Designing a minibinder against a sugar transporter subunit

Covering a protein surface means taking water away from it, and this site posed the problem in mixed form: leucines and isoleucines lay among lysines, arginines and histidines, each with different needs in a partner. The target was PTS sugar transporter subunit IIA from Thermosulfuriphilus ammonigenes, and the binder was a helical protein of 69 residues. All structures and binding outcomes here were computed, and none was measured in an assay.

Target sequence: MRILDFIDKNCIVPKLKSRDKWAVFEELARIITNHRNDLRATEIVRVLTEREKLGSTGIGHGVAIPHGKMKGLDRLIICVARSDQGIDFEALDKQPVHLIFLILAPDDAAGLYLKLLARLSRLLKEPLFRERLMAAKDPEEILTIIQEADSEF

Starting binder: SRKGMTEMERKIAELREDLRERLATKSDDEIKEWMWEQLPRYAPDLGDLEEFAEAVIDEFERRLKERRQ

Co-folded model of the target and the binder:
Amino acid sequence: MRILDFIDKNCIVPKLKSRDKWAVFEELARIITNHRNDLRATEIVRVLTEREKLGSTGIGHGVAIPHGKMKGLDRLIICVARSDQGIDFEALDKQPVHLIFLILAPDDAAGLYLKLLARLSRLLKEPLFRERLMAAKDPEEILTIIQEADSEF
Amino acid sequence: SRKGMTEMERKIAELREDLRERLATKSDDEIKEWMWEQLPRYAPDLGDLEEFAEAVIDEFERRLKERRQ
């Protein structure tokens, strides 16, 4: 299994329009439900918001990993989003967020979520990896960067 | 800095020990719910997040080995 195997290729957003975390959740929920007719944008926003209210998922170095558990989701999905301007995410290091890895997980996928979280954190700690993602021209390049940095687990 | 690097190593070791103690008192289901709810409060940056995730993985692996014995 690779991180790439869980990325929703239709939800790689190189240029977010939103400037705050709540608007980002609505923006990404619309993009997901544009091609996932089995999901509802209000439910995606609800589970992300409920989790975010427990404490910011802006974890430092310009990165956020917002996440939520969704009943009825058949498999874990990851959306990748980028903001050149930065998002006010109330991050723990008080810096704007530029890279977002949004995770929607089935109720019974805690083990898989944890393994993905560990791998994402390891990659995102590296400044070169973050810099390559910020320099990518399009979604295909973002996918290639992630594929090259990750290995099977 | 050399001092900063030593302080980071000490803080990581303290974090791992604290996590191990907290996890040891929890059921599997309690750990699963705890990790969803407490992640940013307990793991305030990428380094802490990786250590948090690894500590949880290590505890589940330890429990799995105990059940096989």

The binder began with its second and third helices against the target. From the second, W36 lay against target H67, G68, K69, A105 and Y113. From the third, L46 reached target I59, H61 and the helix bearing S121, while E50 and E54 formed salt bridges to that helix. Each variant was made from the current lead, initially this starting design, and compared with it.

The first variant combined P40F and E50V, and predicted affinity rose sharply. P40, in the second helix, had touched target R51 and G55; the phenylalanine instead reached T57, I59, I65, H67 and L117, plausibly filling a largely nonpolar hollow that proline could not. V50 gave up salt bridges to target R122 and K125 but lay against S121 and R122, and binder F60 gained contact with target L114. The ring was the likelier source of the gain, though neither swap was tested alone. This became the current lead.

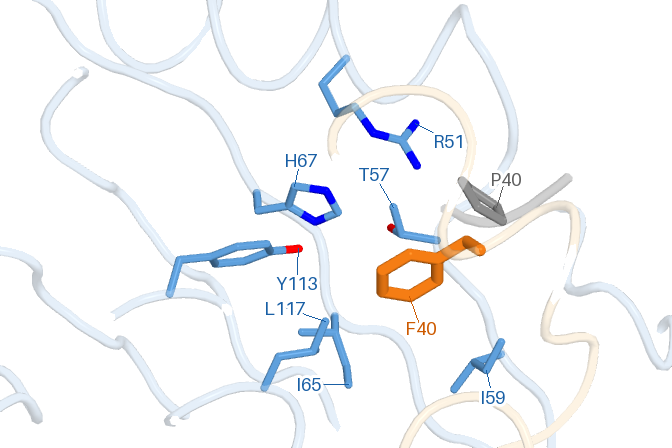
P40F near target T57, I59, I65, H67 and L117, with the old side chain gray, the new one orange and target residues blue. The close-ups each come from a single predicted structure, whose polar contacts are dashed; the text counts only contacts that most of the models share.

With E54D and I57W in the third helix, predicted affinity fell steeply, and the binder could not be placed reliably. E54 had paired with target R122, and I57 had rested against L114 and K115. The shorter aspartate may have lost reach, or the bulky tryptophan may have crowded the target helix.

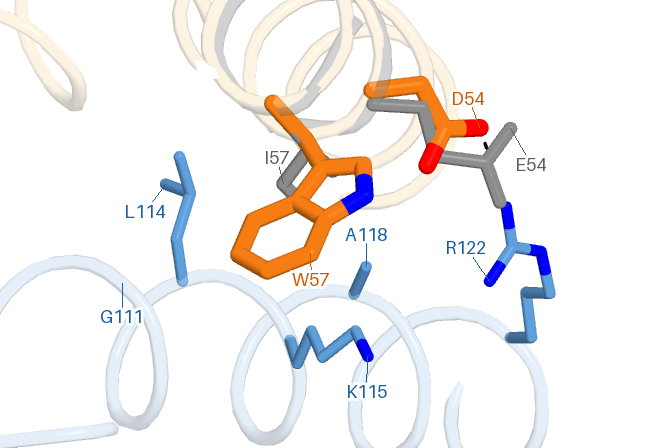
I57W and E54D with target G111, L114, K115, A118 and R122.

L46F alone was predicted to be deleterious. The phenylalanine met the same target residues as the leucine: I59, H61, V63, S121, L124 and K125. The contacts therefore did not explain the loss, although a flat, rigid ring may have fitted this pocket less well.

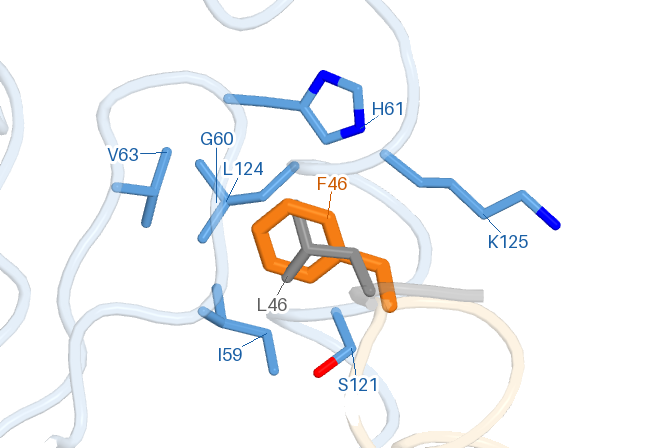
L46F among target I59, H61, V63, S121, L124 and K125.

Pairing A43G with L46I was computed to be strongly unfavorable, and no dependable binding mode emerged. A43, in the loop before the third helix, had only grazed target I59. Glycine could have loosened that loop, while isoleucine, which branches closer to the backbone than leucine, could have fitted poorly into the pocket of L46.

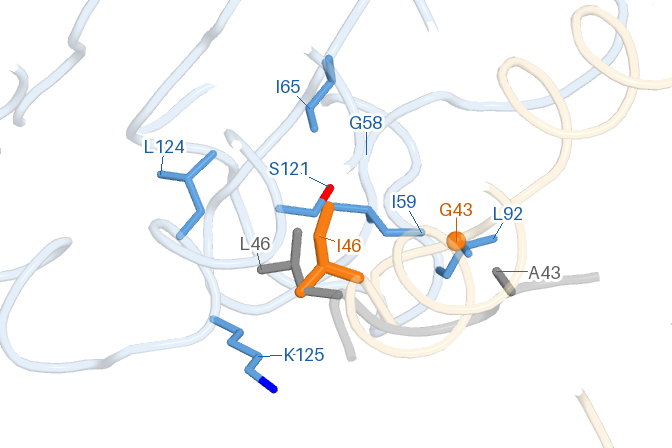
L46I and A43G laid onto the earlier design's pose, near target I59, I65, L92, S121 and L124.

Predicted affinity was far lower with W36S and F40R, and the arrangement of the complex became uncertain. These swaps removed both aromatic side chains that the second helix presented to the target. Serine was presumably too small to cover the surface from target H67 to Y113, and arginine brought a charge to a spot lined by I59, I65 and L117. Either could have accounted for the loss.

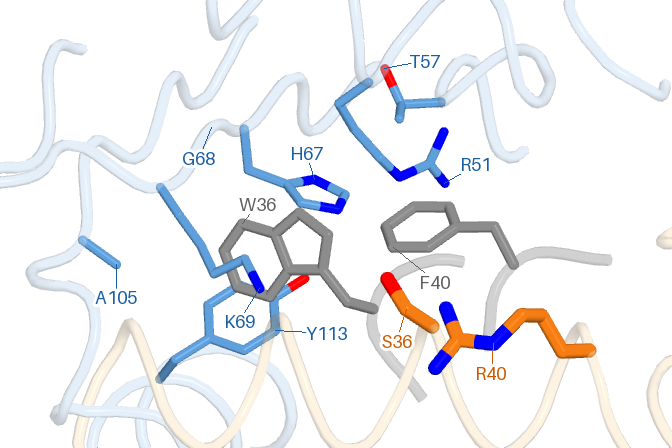
F40R and W36S laid onto the earlier design's pose, near target R51, T57, H67, K69 and Y113.

The single swap L49K caused a large decrease in predicted affinity and left no trustworthy model of the complex. L49, in the third helix, had lain against target I59 and L117. Neither could compensate a charge, so lysine probably faced the cost of shedding water with nothing in return.

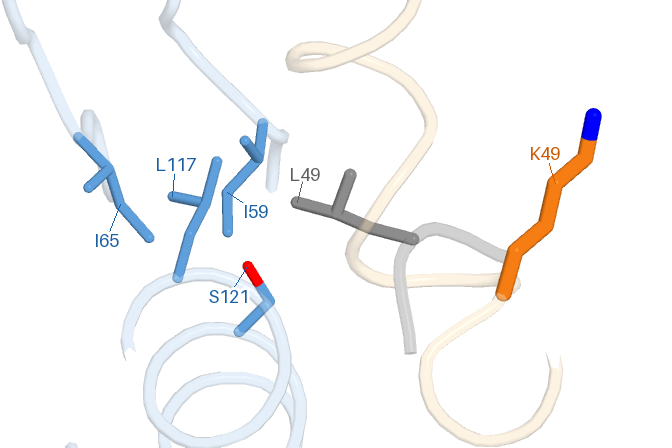
L49K near target I59, I65, L117 and S121.

When V56L and I57Y were introduced together, predicted affinity decreased. Position 56 still touched target L114, and the tyrosine kept the contacts of I57 with L114 and K115 while adding G111. Touching more of the target was thus no guarantee of improvement, and the contacts gave no clear cause for the decline.

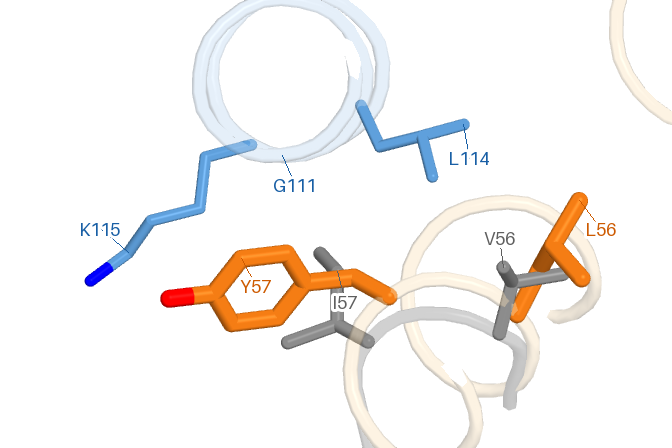
I57Y and V56L beside target G111, L114 and K115.

L49Q was predicted to be strongly deleterious, with the binder's placement unresolved. Glutamine is uncharged, but its amide still needs hydrogen-bond partners, which the side chains of target I59 and L117 could not supply. Together with the lysine result, this suggested that polarity in general was costly here.

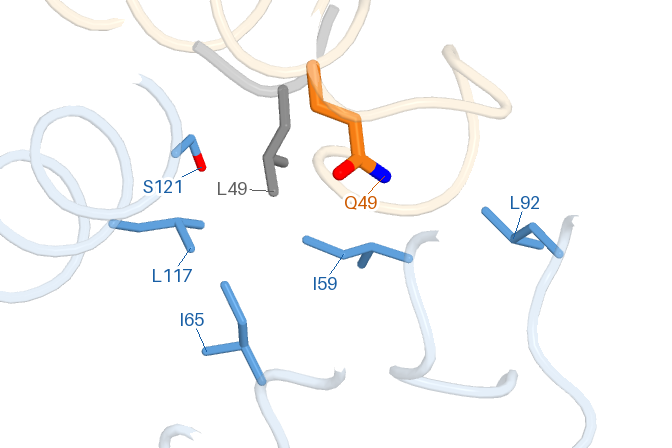
L49Q near target I59, I65, L92, L117 and S121.

Next came E37N, in the second helix, and predicted affinity increased. Both residues touched target L54, but nearby W36 gained a backbone hydrogen bond to target H67 and lost contact with G68. Removing a charge beside a leucine may have helped, as may the slight resettling of the tryptophan. The swap was carried forward.

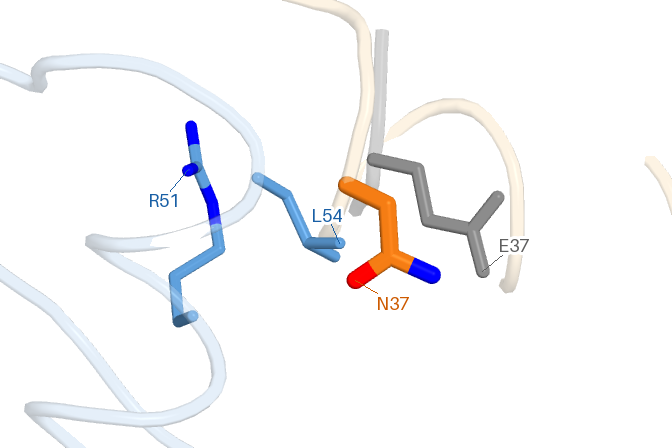
E37N beside target R51 and L54.

M35A with V50E was computed to be favorable. M35, in the second helix, had touched target A110, Y113 and L114, whereas alanine kept only L114. Restoring the original glutamate at position 50 recovered the salt bridge to target K125 and retained contact with R122. That charge pair was a plausible benefit, though the smaller residue at 35 might also have let the helix settle. Both swaps entered the current lead.

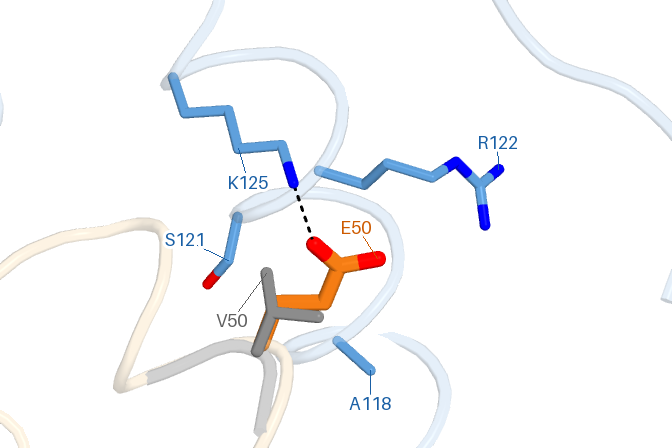
V50E facing target A118, S121, R122 and K125.

With D48A, predicted affinity was higher. Neither residue made a lasting contact with the target, so the interface offered no direct explanation. Alanine favors helical structure and may have steadied the third helix, which carried L46 and L49. This swap was also kept.

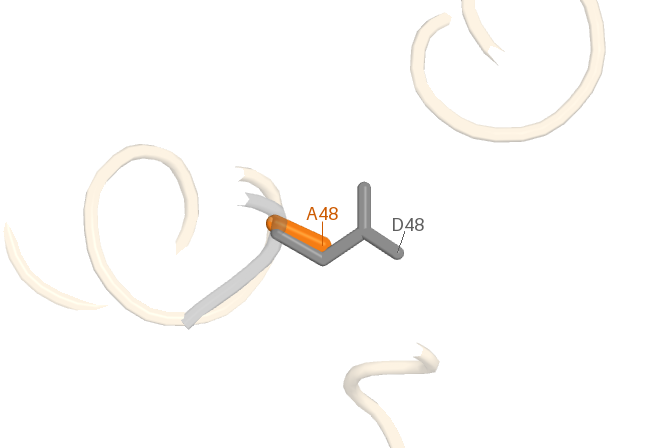
D48A, with no target residue close enough to be drawn.

Combining E33R and D45F lowered predicted affinity. E33, in the second helix, had formed a salt bridge with target K69; arginine, with the same charge as that lysine, made no stable contact. In the loop, D45 had skimmed target I59 and L92, and phenylalanine merely brushed I59. Binder L49 gained contact with target S121, but the lost charge pair may have mattered more.

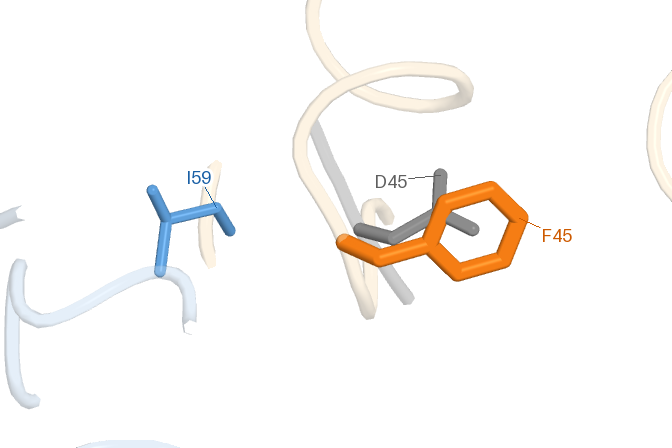
D45F near target I59.

For L39F with D45M, predicted affinity fell a long way, and no reliable complex was obtained. L39, in the second helix, had only light contact with target L114 and L117, and D45 was similarly peripheral. Light contact need not mean spare room: the ring may have crowded the interface or the binder's own core, although a second loss of D45 could also have contributed.

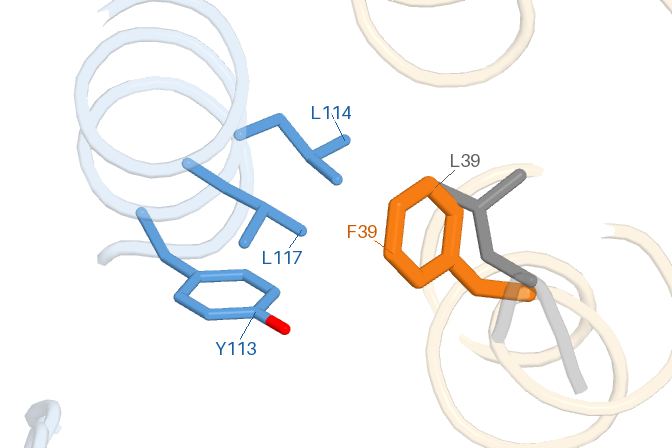
L39F near target Y113, L114 and L117.

L49Q was then tried on the newer lead and was computed to be strongly unfavorable. This time the complex could be modelled: glutamine kept the leucine's contacts with target I59 and L117 and added a hydrogen bond to S121. That bond apparently did not repay the cost of putting an amide in nonpolar surroundings.

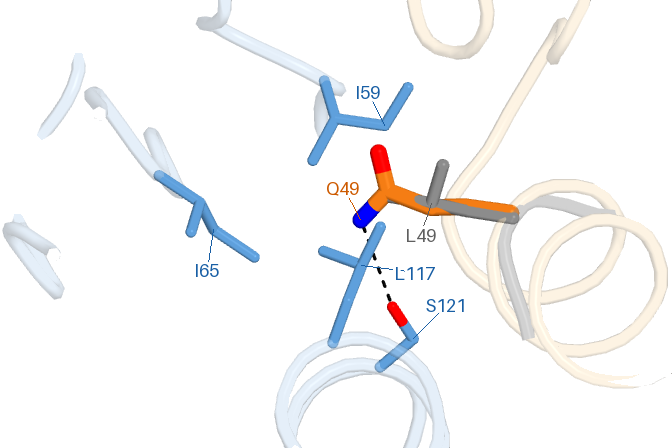
L49Q with target I59, I65, L117 and S121.

The pair R22M and V56I was predicted to be beneficial. Position 22, in the first helix, had no persistent target contact before or after. I56 met target L114 as valine had, while binder A35 lost its contact there. Isoleucine adds a carbon while keeping valine's branching, which may have improved the fit, but an indirect effect of methionine was also possible. This variant became the current lead.

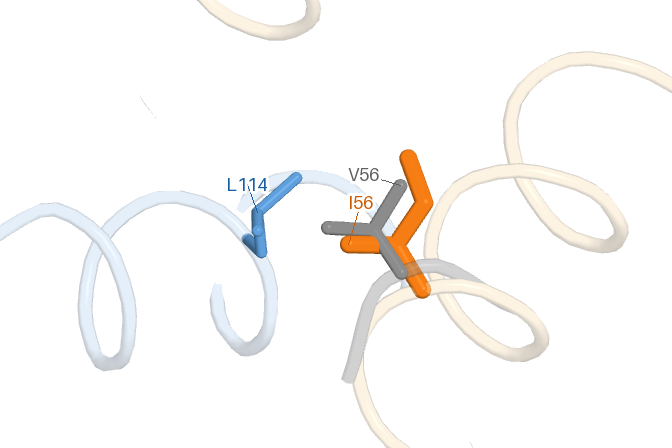
V56I beside target L114.

On introducing N37E and L39K, predicted affinity decreased greatly. Glutamate still touched target L54 but undid an earlier favorable swap, and lysine replaced the light contacts of L39 by lying against Y113 and L117, a poor setting for a charge. Binder A35 regained target L114, while W36 lost G68, which it had recovered in the current lead, and E50 lost S121. Both swaps may have contributed.

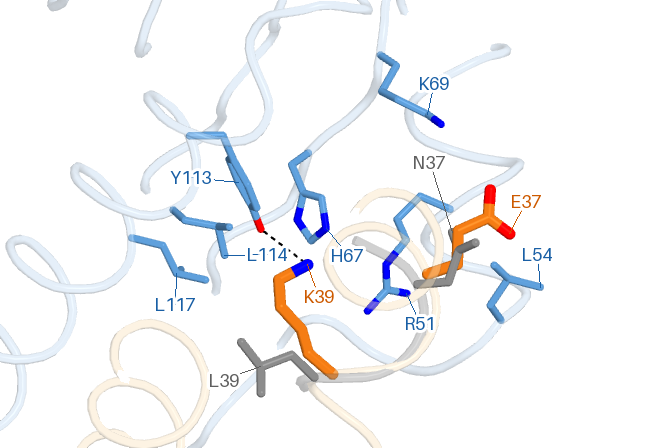
L39K and N37E near target R51, L54, Y113, L114 and L117.

K32R was predicted to be neutral. At this position in the second helix, both long, positively charged side chains touched target A110, so the chemistry changed little. The current lead stayed as it was.

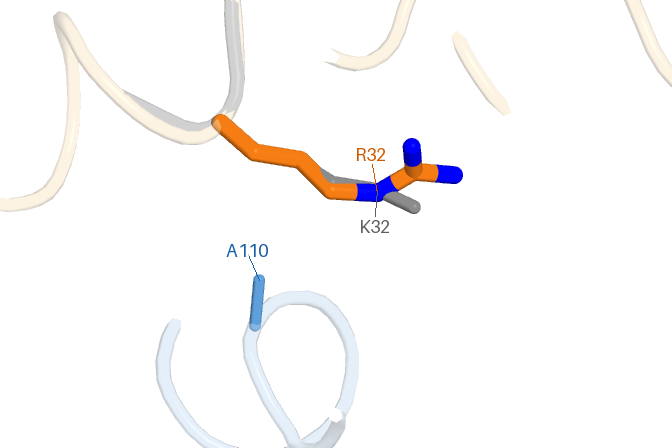
K32R beside target A110.

The best design overall was the one produced by R22M and V56I. It differed from the start by R22M, M35A, E37N, P40F, D48A and V56I, with E50 restored. Its predicted affinity was far higher than that of the starting design, and its interface was modelled with confidence.

Final binder: SRKGMTEMERKIAELREDLREMLATKSDDEIKEWAWNQLFRYAPDLGALEEFAEAIIDEFERRLKERRQ

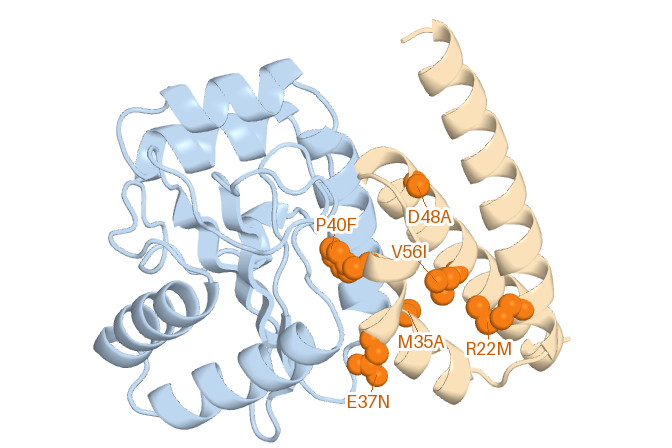
The whole final complex, with the target pale blue, the binder pale orange and side chains that differ from the start as orange spheres.

Taken together, the predictions favored a nonpolar center with closely fitted side chains. On the binder's second helix, this meant tryptophan at 36 against target H67, K69 and Y113, and phenylalanine at 40 reaching I59, I65 and L117. On the third, it meant leucine at 46 in the pocket by target H61, V63 and L124, leucine at 49 against I59 and L117, and I56, I57 and F60 around L114. Around that center, the favored design placed glutamates at 33 and 50 opposite target K69 and K125, neutral asparagine at 37, and alanines at 35 and 48.

The clearest things to avoid, by these predictions, were a polar or charged residue at binder position 49 and an aromatic ring at 46. Variants with aromatics at 39 or 57, positive charges at 33, 39 or 40, or a small residue at 36 also fared worse, though each of those swaps was tested only alongside another.